# Minibinder design against a PadR family regulator

The binder covers a mostly helical surface of a DNA-binding PadR family transcriptional regulator from Orenia marismortui. Aromatic and aliphatic side chains line this surface, bordered by polar loops and strands.

Target sequence: MILISLKHGILGLLSYNDMTGYDLSKYFDQSLQFFWNAQKSQIYRDLGNLEEKEFVESNIVHQKGKPDKKVYSITKNGEEELVNWINQYSFEDSMKIRDSFLMRIFFSAKGNNQNLKIALQEYIQQHQIYLDNLDNIKKKYIKEDYLEDSNDYIYWAMSIKKGYYNFKANIEWANDILEMLDDL

Starting binder, 72 residues: NPSSDLSFLRMAFFIAFMLKLKKYLKKNSNGGFAKSFYQLDDETQEEVIKEKKDLMKDFGPDFDESDFDFFQ

The predicted pose of the binder on its target:
Amino acid sequence: MILISLKHGILGLLSYNDMTGYDLSKYFDQSLQFFWNAQKSQIYRDLGNLEEKEFVESNIVHQKGKPDKKVYSITKNGEEELVNWINQYSFEDSMKIRDSFLMRIFFSAKGNNQNLKIALQEYIQQHQIYLDNLDNIKKKYIKEDYLEDSNDYIYWAMSIKKGYYNFKANIEWANDILEMLDDL
Amino acid sequence: NPSSDLSFLRMAFFIAFMLKLKKYLKKNSNGGFAKSFYQLDDETQEEVIKEKKDLMKDFGPDFDESDFDFFQ
Repeated sequence: MILISLKHGILGLLSYNDMTGYDLSKYFDQSLQFFWNAQKSQIYRDLGNLEEKEFVESNIVHQKGKPDKKVYSITKNGEEELVNWINQYSFEDSMKIRDSFLMRIFFSAKGNNQNLKIALQEYIQQHQIYLDNLDNIKKKYIKEDYLEDSNDYIYWAMSIKKGYYNFKANIEWANDILEMLDDL
Repeated sequence: NPSSDLSFLRMAFFIAFMLKLKKYLKKNSNGGFAKSFYQLDDETQEEVIKEKKDLMKDFGPDFDESDFDFFQ
């Protein structure tokens, strides 16, 4: 079974732009957390290992009026490793994360029906806000782009489309459950 | 809440920012290719930082300023 690897996430980000360890830690916390939740210390250990294997390299970069920074870059060997990993697609990698809201619902015959209805209504409202926000971001900032030398936009859009369908499906599910509760 | 969640919005923010950054890299690579934020001149780096801050304002109150202090 091929699992998502923090090392390959690091290589993937570095294929877009050179980054410090701090930049990488922030990107993982904020953009790839859906794929992998990584502690900062693990990112720095993996950077050391990747540099030892010559998959990345580092340079000191000087900025006017700022401290010097250690900036990492992907190497040709690192790009080959990334491409090999990408091409090993596996359906099993799509395992879902634990859902404690659903677990509460599973046991809810012992609970207060009205409290569950209120929670579901709030859940729907919040997911509608997420959906509206995602639509606004897509329309305003994520357009078909004139950067013709890269297909990155298309594959990024595929990932965002999953978010859109997840929000919609959650709203549909919760409305259906509310209807079931009304029949009780 | 966890399954639904801010991860996709955050992913969308970083995609939007990366598209903006690519624009600056391409613009500032006259005859050559700038490979990273750190290869941009000081004025352009400050423009990129300002664009990042403006972008954060459109993503709403769920975004913490400290979450976006990369590429400084």

All structures and outcomes here are computed predictions of binding, with nothing measured. Mutations always refer to the binder.

## Step 1: A16->L, S66->L

A16, in the binder's first helix, rests against target Y141, while loop residue S66 makes a backbone hydrogen bond with target K26. With leucine at both, the design ranks lower than the start.

L16 reaches target W156 as well as Y141, but binder I15 loses target I142 and I160, and L66 has no lasting partner. The larger side chain may crowd its neighbour, or the lost hydrogen bond may matter.

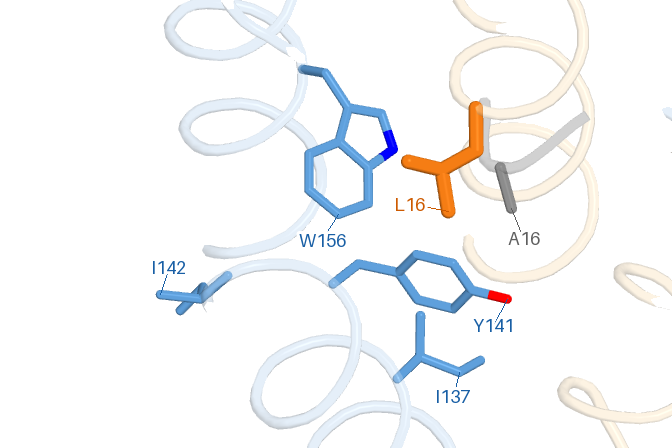
A16->L beside target Y141 and W156, with the old side chain gray, the new one orange and target residues blue. In every panel, a dashed line is a polar contact in that particular model; the text counts only contacts that most of the models share.

## Step 2: S4->T, F8->A, Y38->N

S4 has no consistent partner. F8, in the first helix, lies against target K162, G163, N166 and F167. Loop residue Y38 touches target T20, Q63 and V71 and hydrogen-bonds to D23. The mutant ranks far lower.

It has no reliably predicted placement, so its contacts cannot be read. Removing two well-engaged aromatic rings is the likely cause, though their shares cannot be separated.

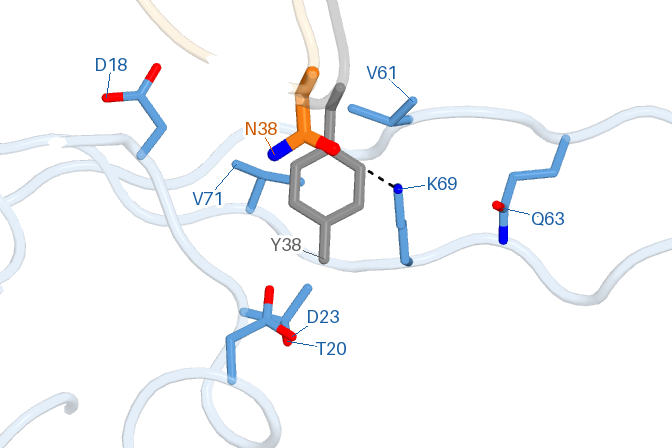
Y38->N among target T20, D23, Q63 and V71.

## Step 3: S4->L, K26->W, F59->V

In the binder's first helix, S4 is free and K26 only grazes target E148. F59, in the second helix, leans on target I137. The ranking is essentially unchanged, and the starting design stays.

L4 finds target F34, W26 finds L147, and V59 still reaches I137. Losses elsewhere, including the salt bridge from binder E46 to target K66, may offset the added hydrophobic contact.

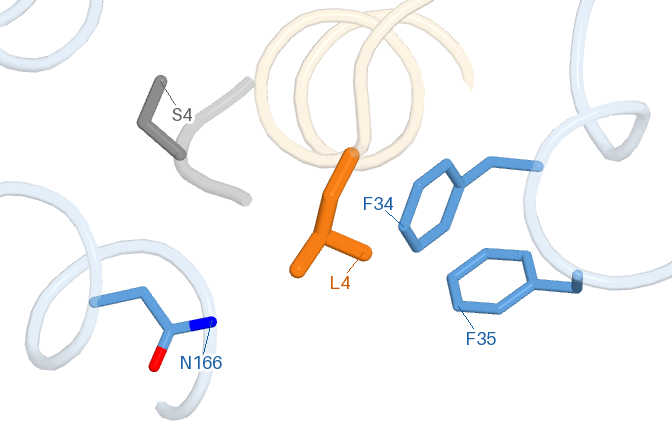
S4->L near target F34, F35 and N166, with the old binder laid onto the new pose.

## Step 4: L6->E, K22->R

Both lie in the first helix. L6 touches target Y130, while K22 hydrogen-bonds to target S150 and forms a salt bridge with D152. The modelled interaction gets stronger, making this the best design so far.

R22 keeps the salt bridge and adds contact with target W156, whereas E6 only brushes Y130. Arginine's flat, charged end may suit an acid beside an aromatic ring, but either mutation could be responsible.

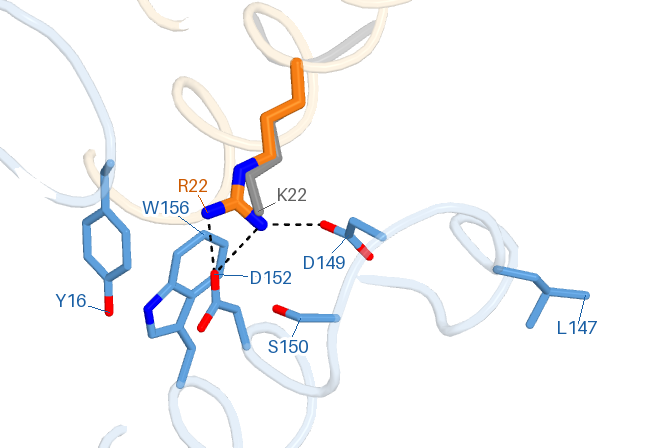
K22->R near target S150, D152 and W156.

## Step 5: L55->H, S66->P

L55, in the second helix, sits against target Y141, and S66 has its backbone bond to target K26. The modelled interface deteriorates, and neither mutation is kept.

H55 still meets Y141, but P66 merely skims target Q30, and binder R10 loses its hydrogen bond to Q30. Proline may reshape the loop, and histidine may be too polar a replacement for leucine.

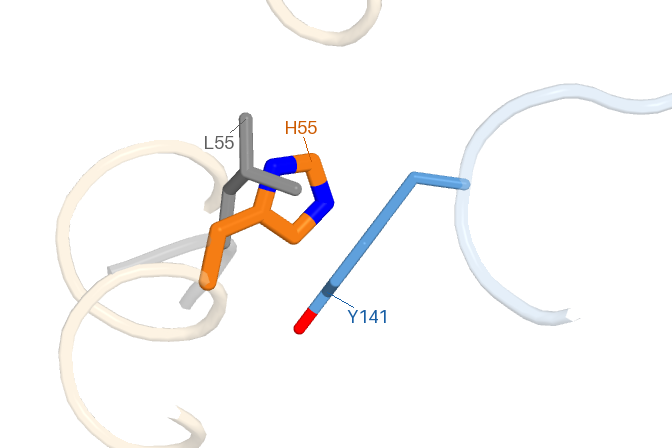
L55->H next to target Y141.

## Step 6: M18->Q, L19->I

These first-helix neighbours both touch target W156, with M18 also meeting target Y16 and L19 meeting Y146. The pair ranks higher and is carried forward.

Q18 stays against W156 and hydrogen-bonds to target N17 and Y27, while I19 contacts target I142 and W156. Glutamine plausibly satisfies polar groups that methionine cannot, although the branched isoleucine may also fit better.

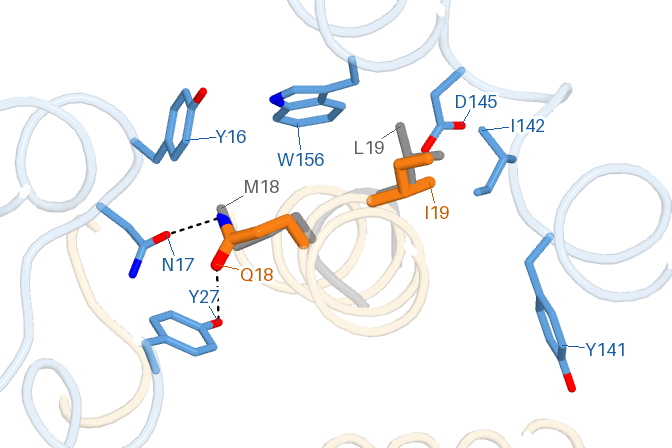
M18->Q and L19->I among target Y16, N17, Y27, I142 and W156.

## Step 7: K20->E, F37->P

K20 lies along target Y141 from the first helix, and loop residue F37 now has no regular partner. The modelled interaction gets weaker, so both mutations are dropped.

E20 still touches Y141 and P37 meets target N17, but binder Q18 loses its bond to target Y27. Negative charge near an acidic target loop could be unfavourable, or proline could disturb the binder's own loop.

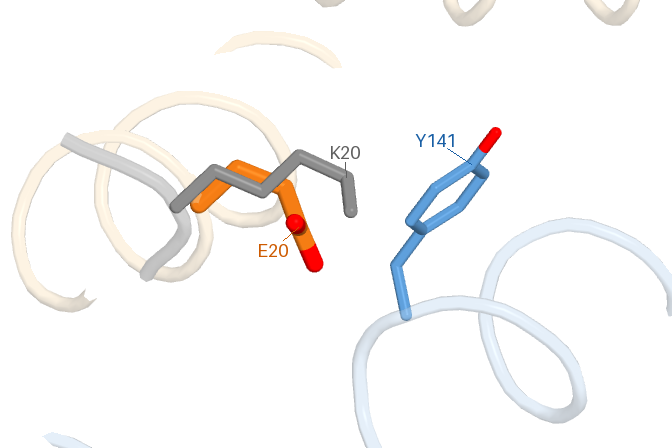
K20->E beside target Y141.

## Step 8: A12->F, F14->Y, K35->T

In the first helix, A12 has only glancing contact with target L134, I137, I142 and I160, while F14 nestles among target L13, Y16, Y27 and L32. Loop residue K35 bonds backbone to backbone with target D18. This variant ranks below the best design so far.

F12 engages L134, I142 and I160, Y14 keeps the same neighbours, and T35 adds a hydrogen bond to D18. However, binder M11 loses target I160, and the Q18 bond to target Y27 disappears. Crowding at position 12 or a hydroxyl in nonpolar surroundings at 14 might outweigh the gains.

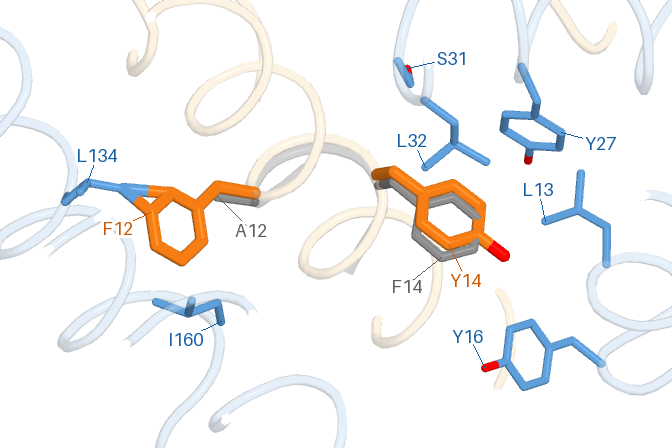
F14->Y and A12->F with target L13, Y16, Y27, L32, L134 and I160.

## Step 9: Q18->W, Y38->M, S66->D

Q18 bonds to target N17 and Y27 and touches W156. Y38 spans target T20, D23, Q63, K69 and V71, while S66 now hardly reaches target K26. The modelled interface deteriorates sharply, and the variant is discarded.

W18 touches target Y16, N17, M19 and W156 without the hydrogen bonds. M38 retains only Q63 and K69, and D66 makes a backbone bond to target Q30. As in step 2, a large drop accompanies loss of the ring at 38, which suggests an anchor, though other mutations are present both times.

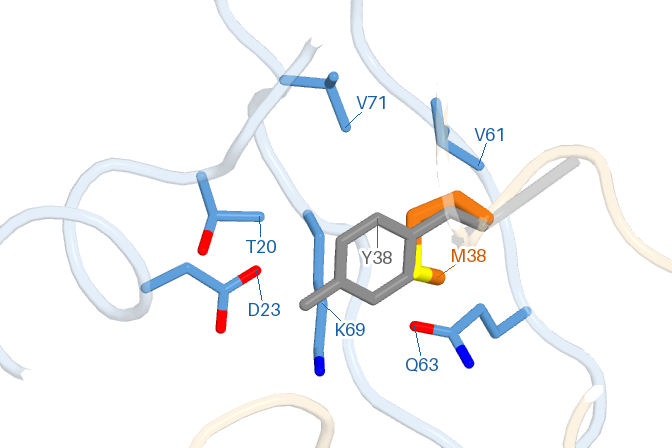
Y38->M among target T20, D23, Q63, K69 and V71.

## Step 10: D5->Y, R22->Y, Y38->W

D5, early in the first helix, touches target Y130. R22 pairs with target S150 and D152, and Y38 covers its patch around target D23. The modelled interaction holds about level, and the best design so far stands.

W38 preserves tyrosine's contacts, including the D23 hydrogen bond, so an aromatic donor seems sufficient. Y5 adds target F167 and a bond to N133, while binder F8 loses N166 and F167. Binder Y22 trades the salt bridge for target L147 and a bond to D149. These exchanges may cancel.

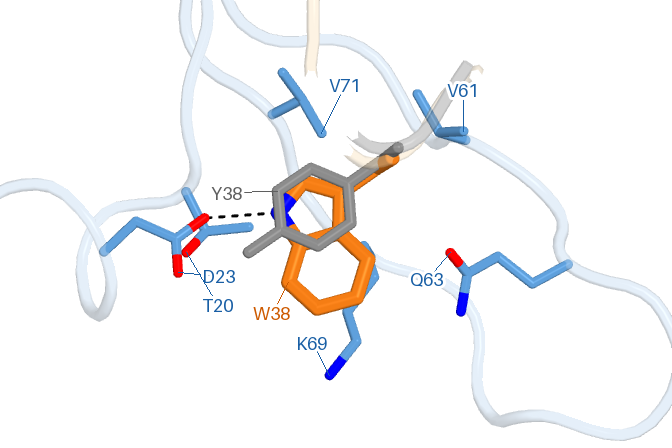
Y38->W with target T20, D23, Q63, K69 and V71.

## Step 11: F59->W, F71->Y

F59 rests on target I137. In the binder's tail, F71 touches target M19, D23 and Y27, with a backbone bond to D23. The ranking hardly moves, and neither mutation is retained.

W59 keeps I137, as valine did, suggesting loose size requirements. Y71 gains a hydrogen bond to target N17, perhaps balanced by its lost M19 contact and binder Q18's lost bond to Y27.

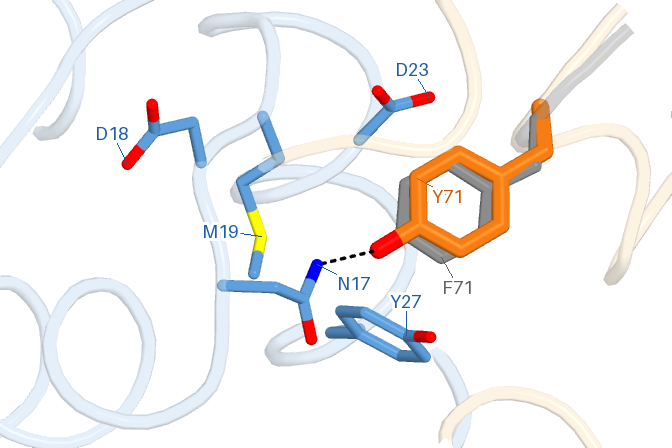
F71->Y near target N17, M19, D23 and Y27.

## Step 12: S4->L, D67->E

S4 just grazes target N170, and tail residue D67 touches target Q30. The design ranks about the same and is set aside.

L4 again reaches target F34, and E67 stays against Q30. The leucine's contact is probably too peripheral to add much, and the longer acid finds no new partner.

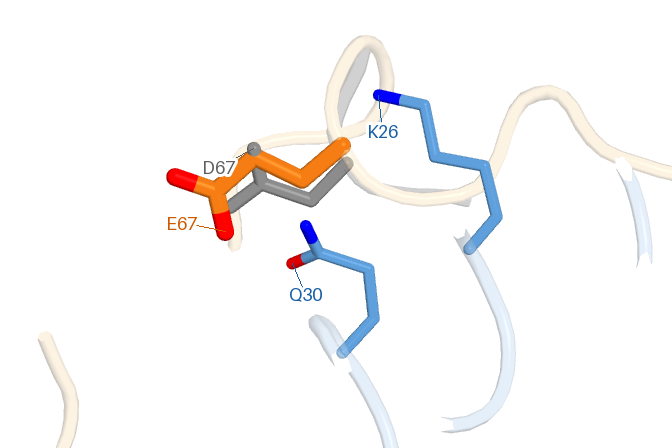
D67->E near target K26 and Q30.

## Step 13: K20->L, D58->M

K20 touches target Y141. D58, in the second helix, forms a salt bridge with target K140 and a hydrogen bond with Y141. The modelled interface is comparable, so the best design so far remains.

L20 loses contact, while M58 lies against target N136, I137 and Y141. Nonpolar contact may compensate for the lost polar bonds.

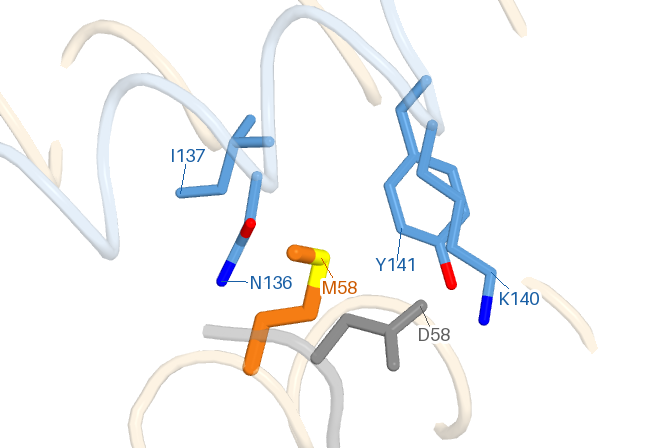
D58->M among target N136, I137, K140 and Y141.

## Step 14: F8->Y, D67->E

F8 is surrounded by target F34, K162, G163, N166 and F167, and D67 meets target Q30. There is no appreciable change in rank, and the mutations are left behind.

Both new residues keep their predecessors' partners. The site around position 8 apparently accepts a hydroxyl without rewarding it.

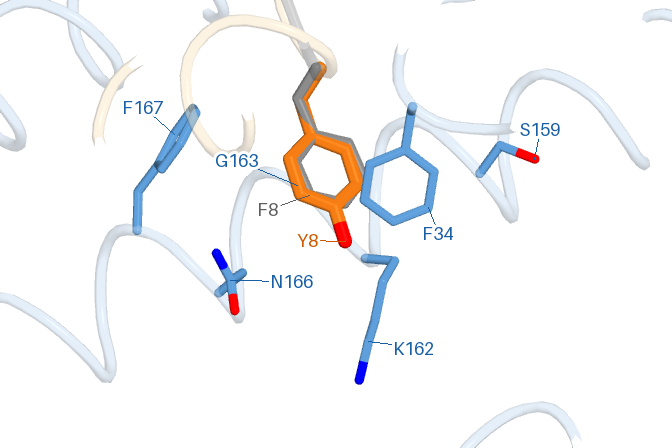
F8->Y with target F34, K162, G163, N166 and F167.

## Step 15: P2->F, D5->S, L9->F

P2, in the N-terminal loop, has no stable contact. D5 and L9 both touch target Y130, and L9 also reaches target N133 and L134. The modelled interaction strengthens, and all three mutations are kept.

F2 lies against target Q30 and Q33, with a backbone bond to Q33. S5 hydrogen-bonds to target H127 and touches Y130 and F167. F9 meets Y130 and N133 but gives up L134. A newly engaged terminus and a closer fit around Y130 could explain the gain, though no mutation is isolated.

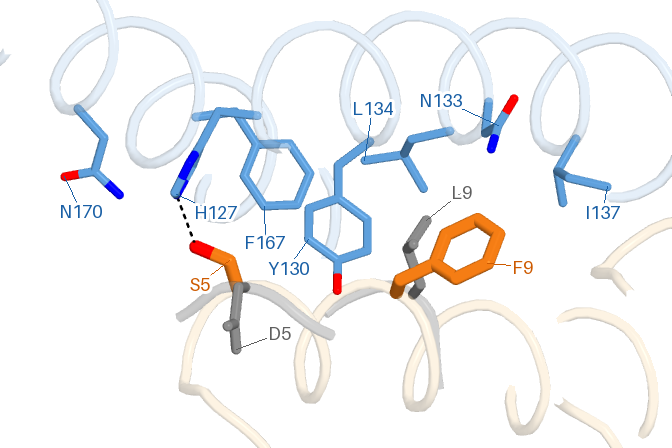
L9->F and D5->S among target H127, Y130, N133, L134 and F167.

## The resulting design

The overall best carries P2->F, D5->S, L6->E, L9->F, M18->Q, L19->I and K22->R. It ranks far higher than the start, with a confidently predicted interface.

Final sequence: NFSSSESFFRMAFFIAFQIKLRKYLKKNSNGGFAKSFYQLDDETQEEVIKEKKDLMKDFGPDFDESDFDFFQ

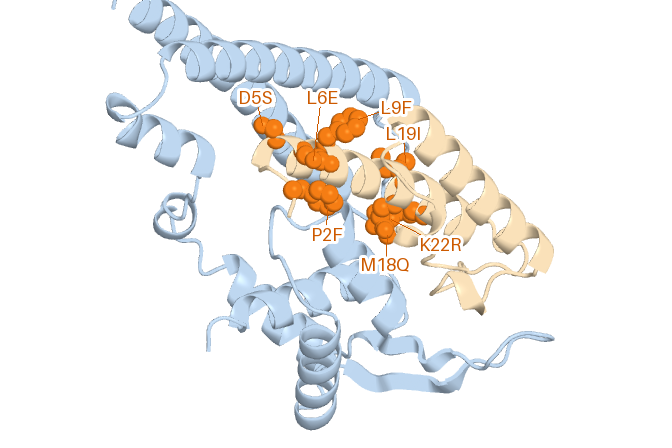
The final complex, with the target pale blue, the binder pale orange and side chains that differ from the start as orange spheres.

## What the predictions favor on this target

Because mutations come in groups, these preferences are inferences. The binder's first helix carries much of the interface. The predictions favor an aromatic at binder position 8 against target G163 and F167, phenylalanine at 14 near target L32, and aliphatic residues at 15 and 19 against target I142 and W156. Glutamine at 18 suits target N17 and Y27, and arginine at 22 suits D152, though tyrosine appears tolerated there.

Beyond that helix, binder position 38 seems to need an aromatic hydrogen-bond donor for target D23. At the N-terminal end, F2, S5 and F9 are favored as a set. Positions 4, 58, 59, 67 and 71 accept the substitutions tried without clear benefit.

Above all, avoid removing the rings at 8 and 38. Bulk at 12, 16 or 18, an acid at 20, proline at 37 and replacements of S66 also appear only in lower-ranked designs. Added contacts alone do not ensure stronger predicted binding, particularly when neighbouring residues lose theirs.